The target was a bacterial DUF3303 domain-containing protein. Its site combined an exposed β-strand, a neighbouring helix with hydrophobic and basic side chains, and nearby loops.

Target sequence: MYFMNICTWSPEDEKEVEKRRANWKWPKGVNVICEFIDLQGCRAINVIEADASGLIASRKSWIDVMLFETFPVHPFGASKDLLKK

Starting minibinder, 91 residues: SRFKLYFNADFKEMDVEELRRLYRKFRPRGVSVLIVWEDGAYLVDVGFKRTGAYINILVKDNRADVVIKGEADEDLIEEAIRDVLRFIFSN

A model of the two together, with the target as the first chain:
Amino acid sequence: MYFMNICTWSPEDEKEVEKRRANWKWPKGVNVICEFIDLQGCRAINVIEADASGLIASRKSWIDVMLFETFPVHPFGASKDLLKK
Amino acid sequence: SRFKLYFNADFKEMDVEELRRLYRKFRPRGVSVLIVWEDGAYLVDVGFKRTGAYINILVKDNRADVVIKGEADEDLIEEAIRDVLRFIFSN
Repeated sequence: MYFMNICTWSPEDEKEVEKRRANWKWPKGVNVICEFIDLQGCRAINVIEADASGLIASRKSWIDVMLFETFPVHPFGASKDLLKK
Repeated sequence: SRFKLYFNADFKEMDVEELRRLYRKFRPRGVSVLIVWEDGAYLVDVGFKRTGAYINILVKDNRADVVIKGEADEDLIEEAIRDVLRFIFSN
């Protein structure tokens, strides 16, 4: 199942988030479709394909600095090619 | 849910408005709630900003198995568990 994650943090955590991301890898079994950082700061957006355990595991390294908005999505319009395997 | 009909997606239908209301209640208080349905069970993750504490709940067969890791406000933990379980068992 595909999930969209919107991750936000406080301005004082910006440098910590940048450093931690540089040394962090997505859990095994998580297929990252796209990953973006807001150029105005304090936000990142990603779409992943994962099961529930992979989704929950991907949050654990970030709970102390991030708030999450997470919801199921499905390939639509231009992204329909993701369903071609 | 019109998108369910278009995509024939295999997911449990939930009250989207009630779920979003639940999420909006906790997010400003530094609490990120996640409720996922998979393989006949609800999997819940509640994350607490600042401390990195979390609550994991597995709800299956009218049973809830709760694991709490780390430290957070005890009243907020209880409120989050209560509200999540009320949402799940009222759907």

All structures and outcomes were computed, with predictions rather than experiments deciding how each variant ranked. Each step made one substitution in the parent sequence, the best binder up to that point.

The first step changed binder aspartate 45 to tyrosine. In strand 3, the aspartate had rested against target Ile56 and formed a salt bridge with target Arg59. Predicted affinity fell. The variant could not be placed reliably, perhaps because a bulky, neutral ring could not replace the charge pair.

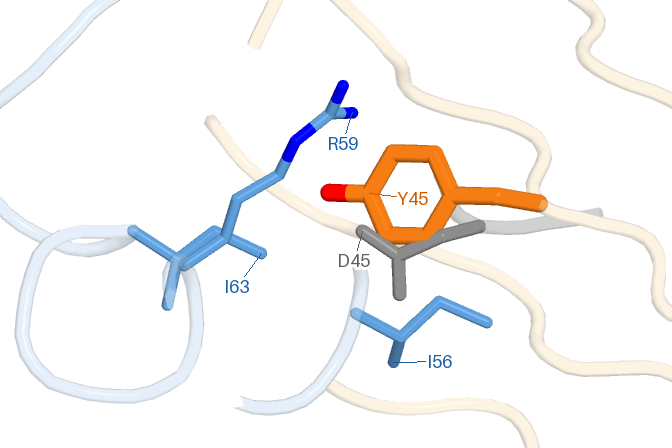
Aspartate 45 to tyrosine, with the old side chain gray, the new one orange, and target Ile56, Arg59 and Ile63 blue. Throughout, dashed lines are the polar contacts of just the one model drawn; the text counts only contacts that most of the models share.

Next came threonine 51 to arginine, at a binder loop position that only grazed target Asp64. The variant ranked lower. Its binding geometry was uncertain, and so faint an original contact did not explain the loss.

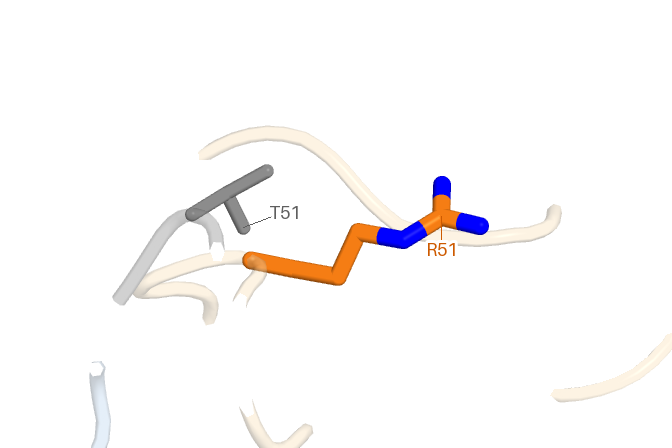
Threonine 51 to arginine, with no target residue near enough to draw.

Binder lysine 49 to phenylalanine replaced a loop residue that hydrogen-bonded to target Ser10 and lay against target Val65 and Leu67. This was predicted to weaken binding. No dependable arrangement emerged, but phenylalanine's side chain could not have supplied that hydrogen bond.

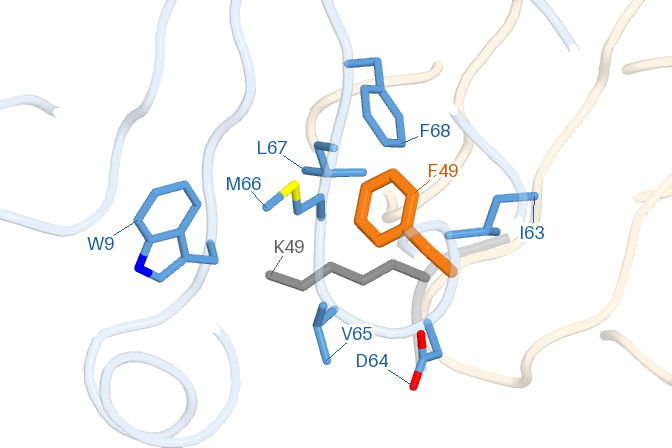
Lysine 49 to phenylalanine, overlaid on the parent's pose near target Val65 and Leu67.

Lysine 49 to tryptophan put a larger ring in place of the same contacts with target Ser10, Val65 and Leu67. Predicted affinity decreased. The complex was poorly defined; tryptophan's rigid hydrogen-bond donor may have lacked lysine's flexible reach.

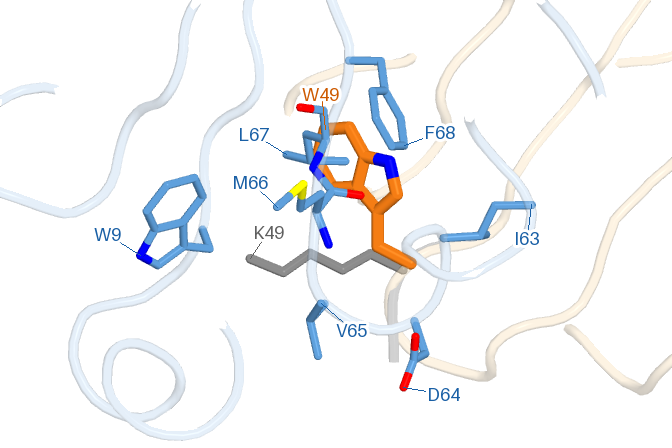
Lysine 49 to tryptophan, overlaid on the parent's pose near target Trp9, Val65 and Leu67.

Aspartate 45 to valine exchanged the binder's partner for target Ile56 and Arg59 for a small hydrophobic residue. The predicted effect was negative, and the binder's placement was unclear. Since small and large replacements both lost ground, the missing charge seemed a likelier cause than size.

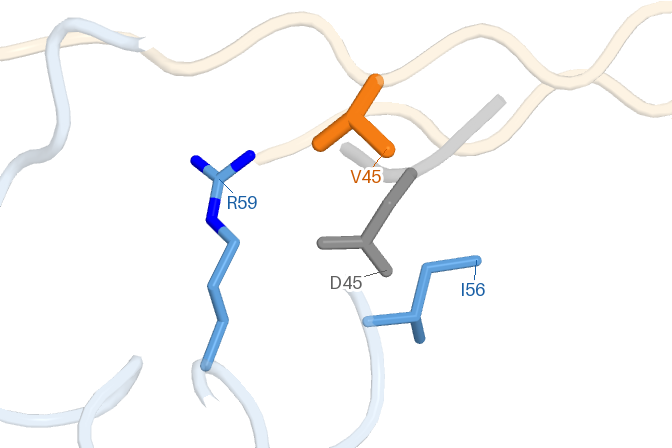
Aspartate 45 to valine, beside target Ile56 and Arg59.

In binder strand 2, glutamate 38 to histidine removed an acid that touched target Ala52 and the like-charged Asp51, and hydrogen-bonded to the Ala52 backbone. This variant ranked lower. New contacts could not be assigned, but losing the hydrogen bond may have outweighed any relief from repulsion.

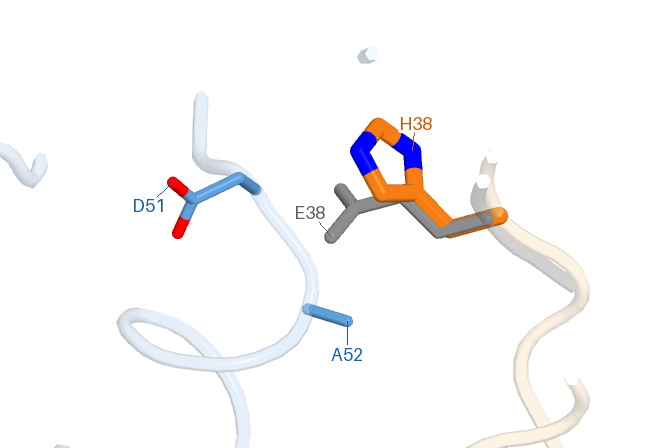
Glutamate 38 to histidine, overlaid on the parent's pose beside target Asp51 and Ala52.

Lysine 49 to tyrosine placed a hydroxyl-bearing ring where the binder had met target Ser10, Val65 and Leu67. Predicted affinity fell, with no trustworthy bound structure. All three aromatic replacements had now fared alike, suggesting a need for a slender chain with a charged tip.

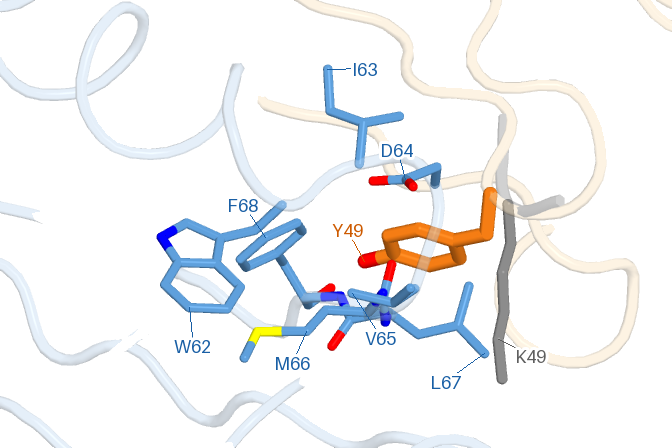
Lysine 49 to tyrosine, overlaid on the parent's pose near target Asp64, Val65 and Leu67.

Serine 32 to isoleucine altered binder strand 2. The serine had touched target Phe68 and hydrogen-bonded to that residue's backbone, while its own backbone bonded to target Arg59. The substitution was predicted to weaken binding. The geometry was unresolved, plausibly because a branched hydrocarbon had replaced a snugly fitting hydroxyl.

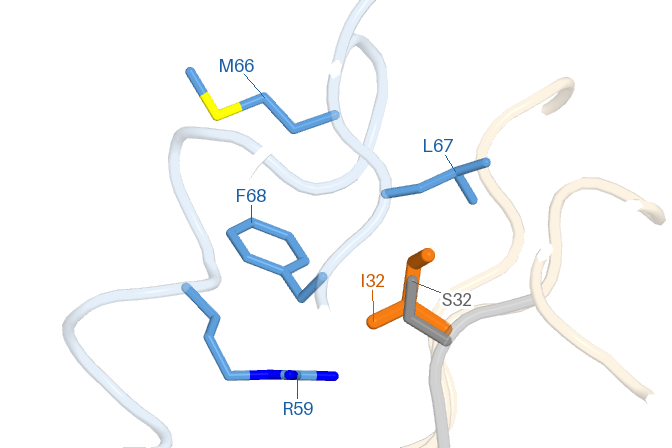
Serine 32 to isoleucine, overlaid on the parent's pose near target Arg59 and Phe68.

Tyrosine 54 to glutamate, in binder strand 4, replaced a ring lying against target Lys60 and Ile63. Predicted affinity rose, and the variant became the parent sequence. Glu54 kept the Ile63 contact and formed a salt bridge with Lys60, so complementary charge probably helped. Elsewhere, binder Tyr6 met target His74, and binder Lys69 came near the like-charged Lys60.

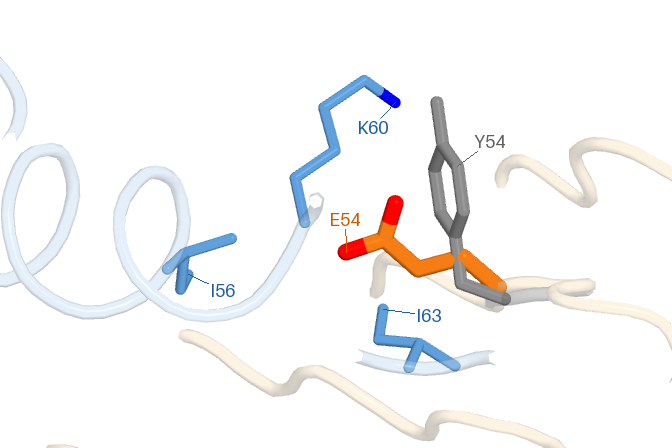
Tyrosine 54 to glutamate, with target Ile56, Lys60 and Ile63.

Glycine 30 to asparagine added a side chain where a binder loop brushed target Leu67. It ranked higher and was carried forward. Asn30 still made only glancing contact, but binder Arg27 gained a hydrogen bond to the backbone of target Phe68, while binder Tyr6 left target His74. The benefit may have come indirectly, through the loop's shape.

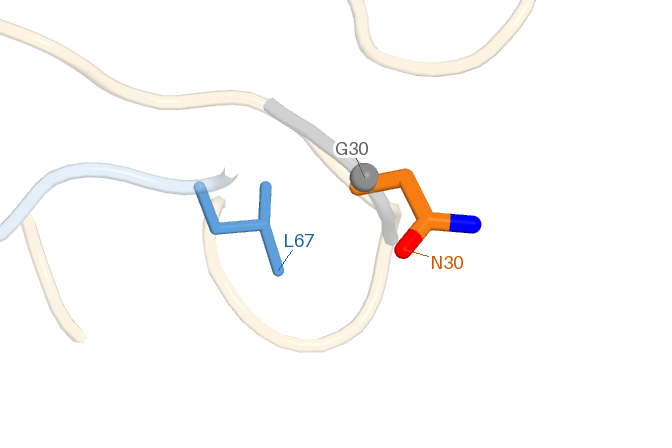
Glycine 30 to asparagine, beside target Leu67.

The following step, leucine 43 to histidine, changed a residue in binder strand 3 that sat against target Ala52. Predicted affinity increased, and His43 joined the parent sequence. It kept that contact, while binder Val36 lost touch with Ala52 and binder Arg50 lost a salt bridge to target Glu12. These changes did not explain the gain.

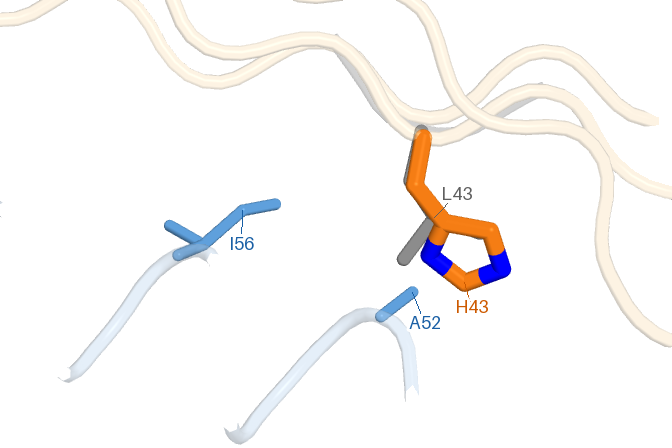
Leucine 43 to histidine, with target Ala52 and Ile56.

In binder helix 1, tyrosine 23 to lysine replaced a ring that scarcely reached target Thr70. Predicted affinity fell sharply. No reliable complex emerged, and that marginal contact could not account for the drop; the ring may have supported the binder's own fold.

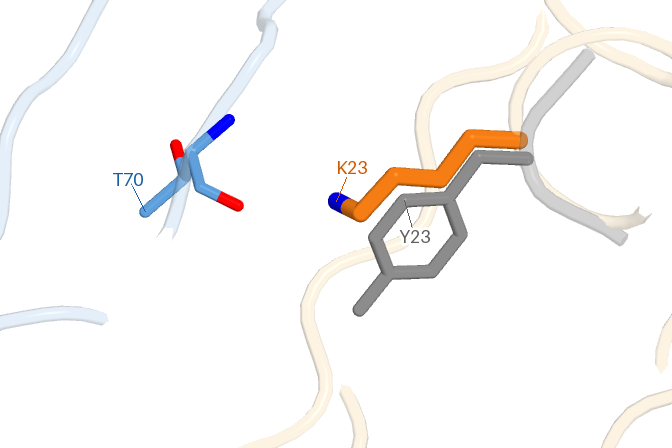
Tyrosine 23 to lysine, overlaid on the parent's pose beside target Thr70.

Glutamate 38 to lysine reversed the binder's charge beside target Asp51, at the residue bonded to the backbone of target Ala52. The predicted effect was strongly negative, leaving the placement uncertain. Together with the histidine result, this suggested that the carboxylate's hydrogen bond mattered more than matching the nearby charge.

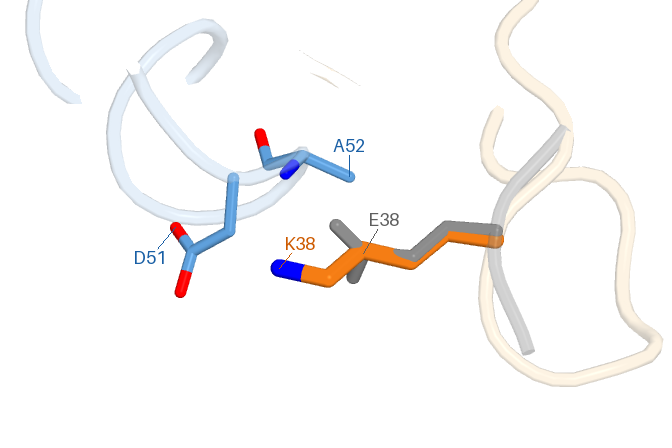
Glutamate 38 to lysine, overlaid on the parent's pose beside target Asp51 and Ala52.

Glycine 52 to asparagine enlarged a residue in binder strand 4 that skimmed target Ile63 and Asp64. The variant ranked far lower. Asn52 made no consistent target contact, although binder Arg50 gained salt bridges to target Glu12 and Asp13. The added side chain may have distorted the adjoining binder loop.

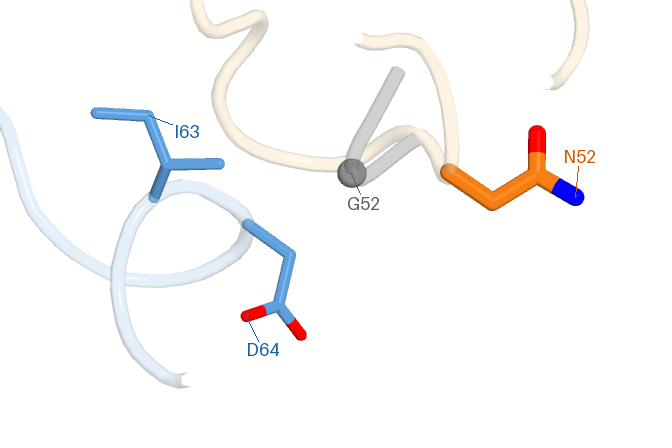
Glycine 52 to asparagine, with target Ile63 and Asp64.

Asparagine 30 to arginine put a long, charged side chain at the binder's light contact with target Leu67. This was predicted to weaken binding greatly. The bound arrangement was unclear; a loop that accommodated glycine and asparagine may not have tolerated arginine's length or charge.

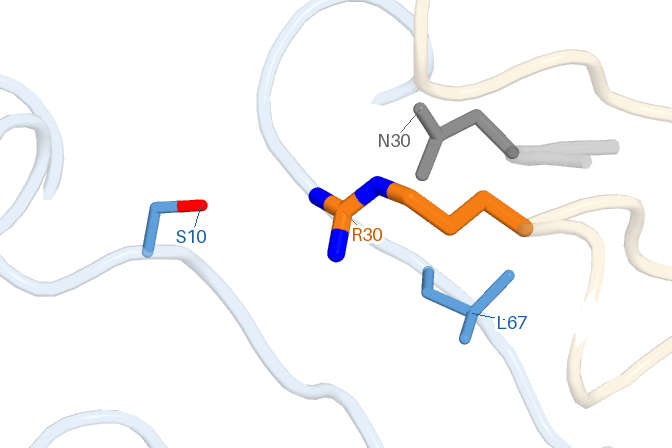
Asparagine 30 to arginine, with target Ser10 and Leu67.

Arginine 63 to valine changed a position in binder strand 5 with no persistent target contact. Predicted affinity rose, and the substitution was kept. Val63 likewise made no lasting contact, while binder Phe11 left target Pro72 and the close charge opposition between binder Glu38 and target Asp51 disappeared. Valine's preference for strands may have steadied the fold.

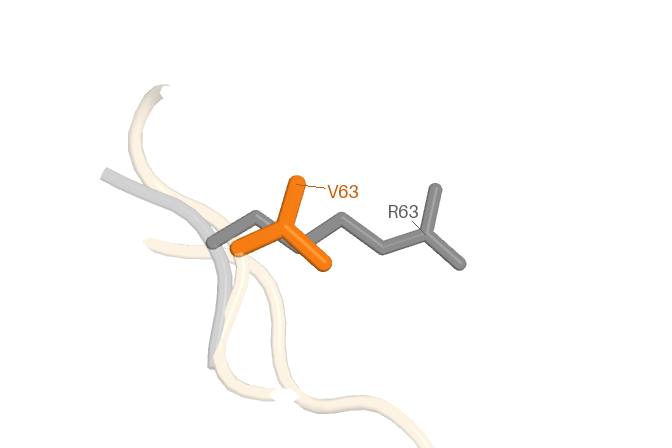
Arginine 63 to valine, with no target residue within drawing distance.

Serine 32 to leucine revisited the binder residue hydrogen-bonded to target Arg59 and Phe68. Predicted affinity decreased steeply, and the binder had no dependable placement. As with isoleucine, extra bulk and the missing hydroxyl were the likely causes.

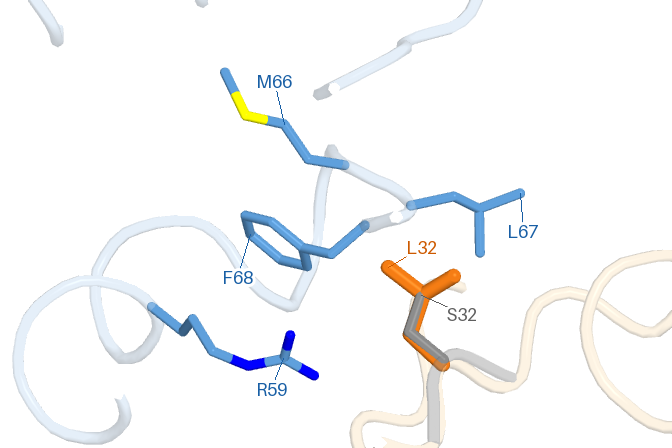
Serine 32 to leucine, overlaid on the parent's pose near target Arg59 and Phe68.

The best design combined tyrosine 54 to glutamate, glycine 30 to asparagine, leucine 43 to histidine and arginine 63 to valine. It ranked far higher than the start, with a confidently predicted interface.

Final sequence: SRFKLYFNADFKEMDVEELRRLYRKFRPRNVSVLIVWEDGAYHVDVGFKRTGAEINILVKDNVADVVIKGEADEDLIEEAIRDVLRFIFSN

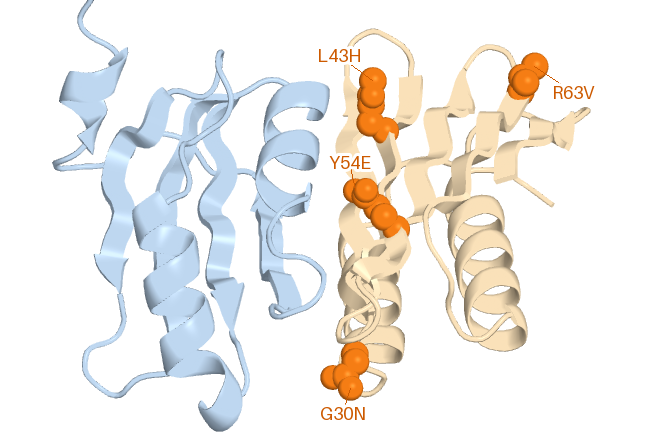
The final complex, with the target pale blue, the binder pale orange, and side chains differing from the start as orange spheres.

Overall, the predictions favored well-placed polar groups around a hydrophobic patch. The binder did best with a small hydroxyl at Ser32 for target Phe68, carboxylates at Glu38 and Asp45 for the target's Ala52 backbone and Arg59 respectively, and flexible Lys49 for target Ser10, Val65 and Leu67. Binder Glu54 was preferred to tyrosine, although in the final model it retained only its contact with target Ile63, without the salt bridge.

Other interface positions were never varied. Binder Leu34 lay against target Leu55, Arg59 and Thr70, and binder Val36 against target Phe3. Binder Arg27 hydrogen-bonded to target Thr8 and Phe68, and binder Arg50 paired backbone to backbone with target Asp64.

Around these, the predictions favored binder Asn30, His43 and Val63, and keeping Tyr23, Thr51 and Gly52 despite their minimal contacts. They disfavored aromatics at binder position 49, larger hydrophobic residues at 32, arginine at 30, and removing the acid at 38 or 45, even where a neighbouring target charge seemed to invite it.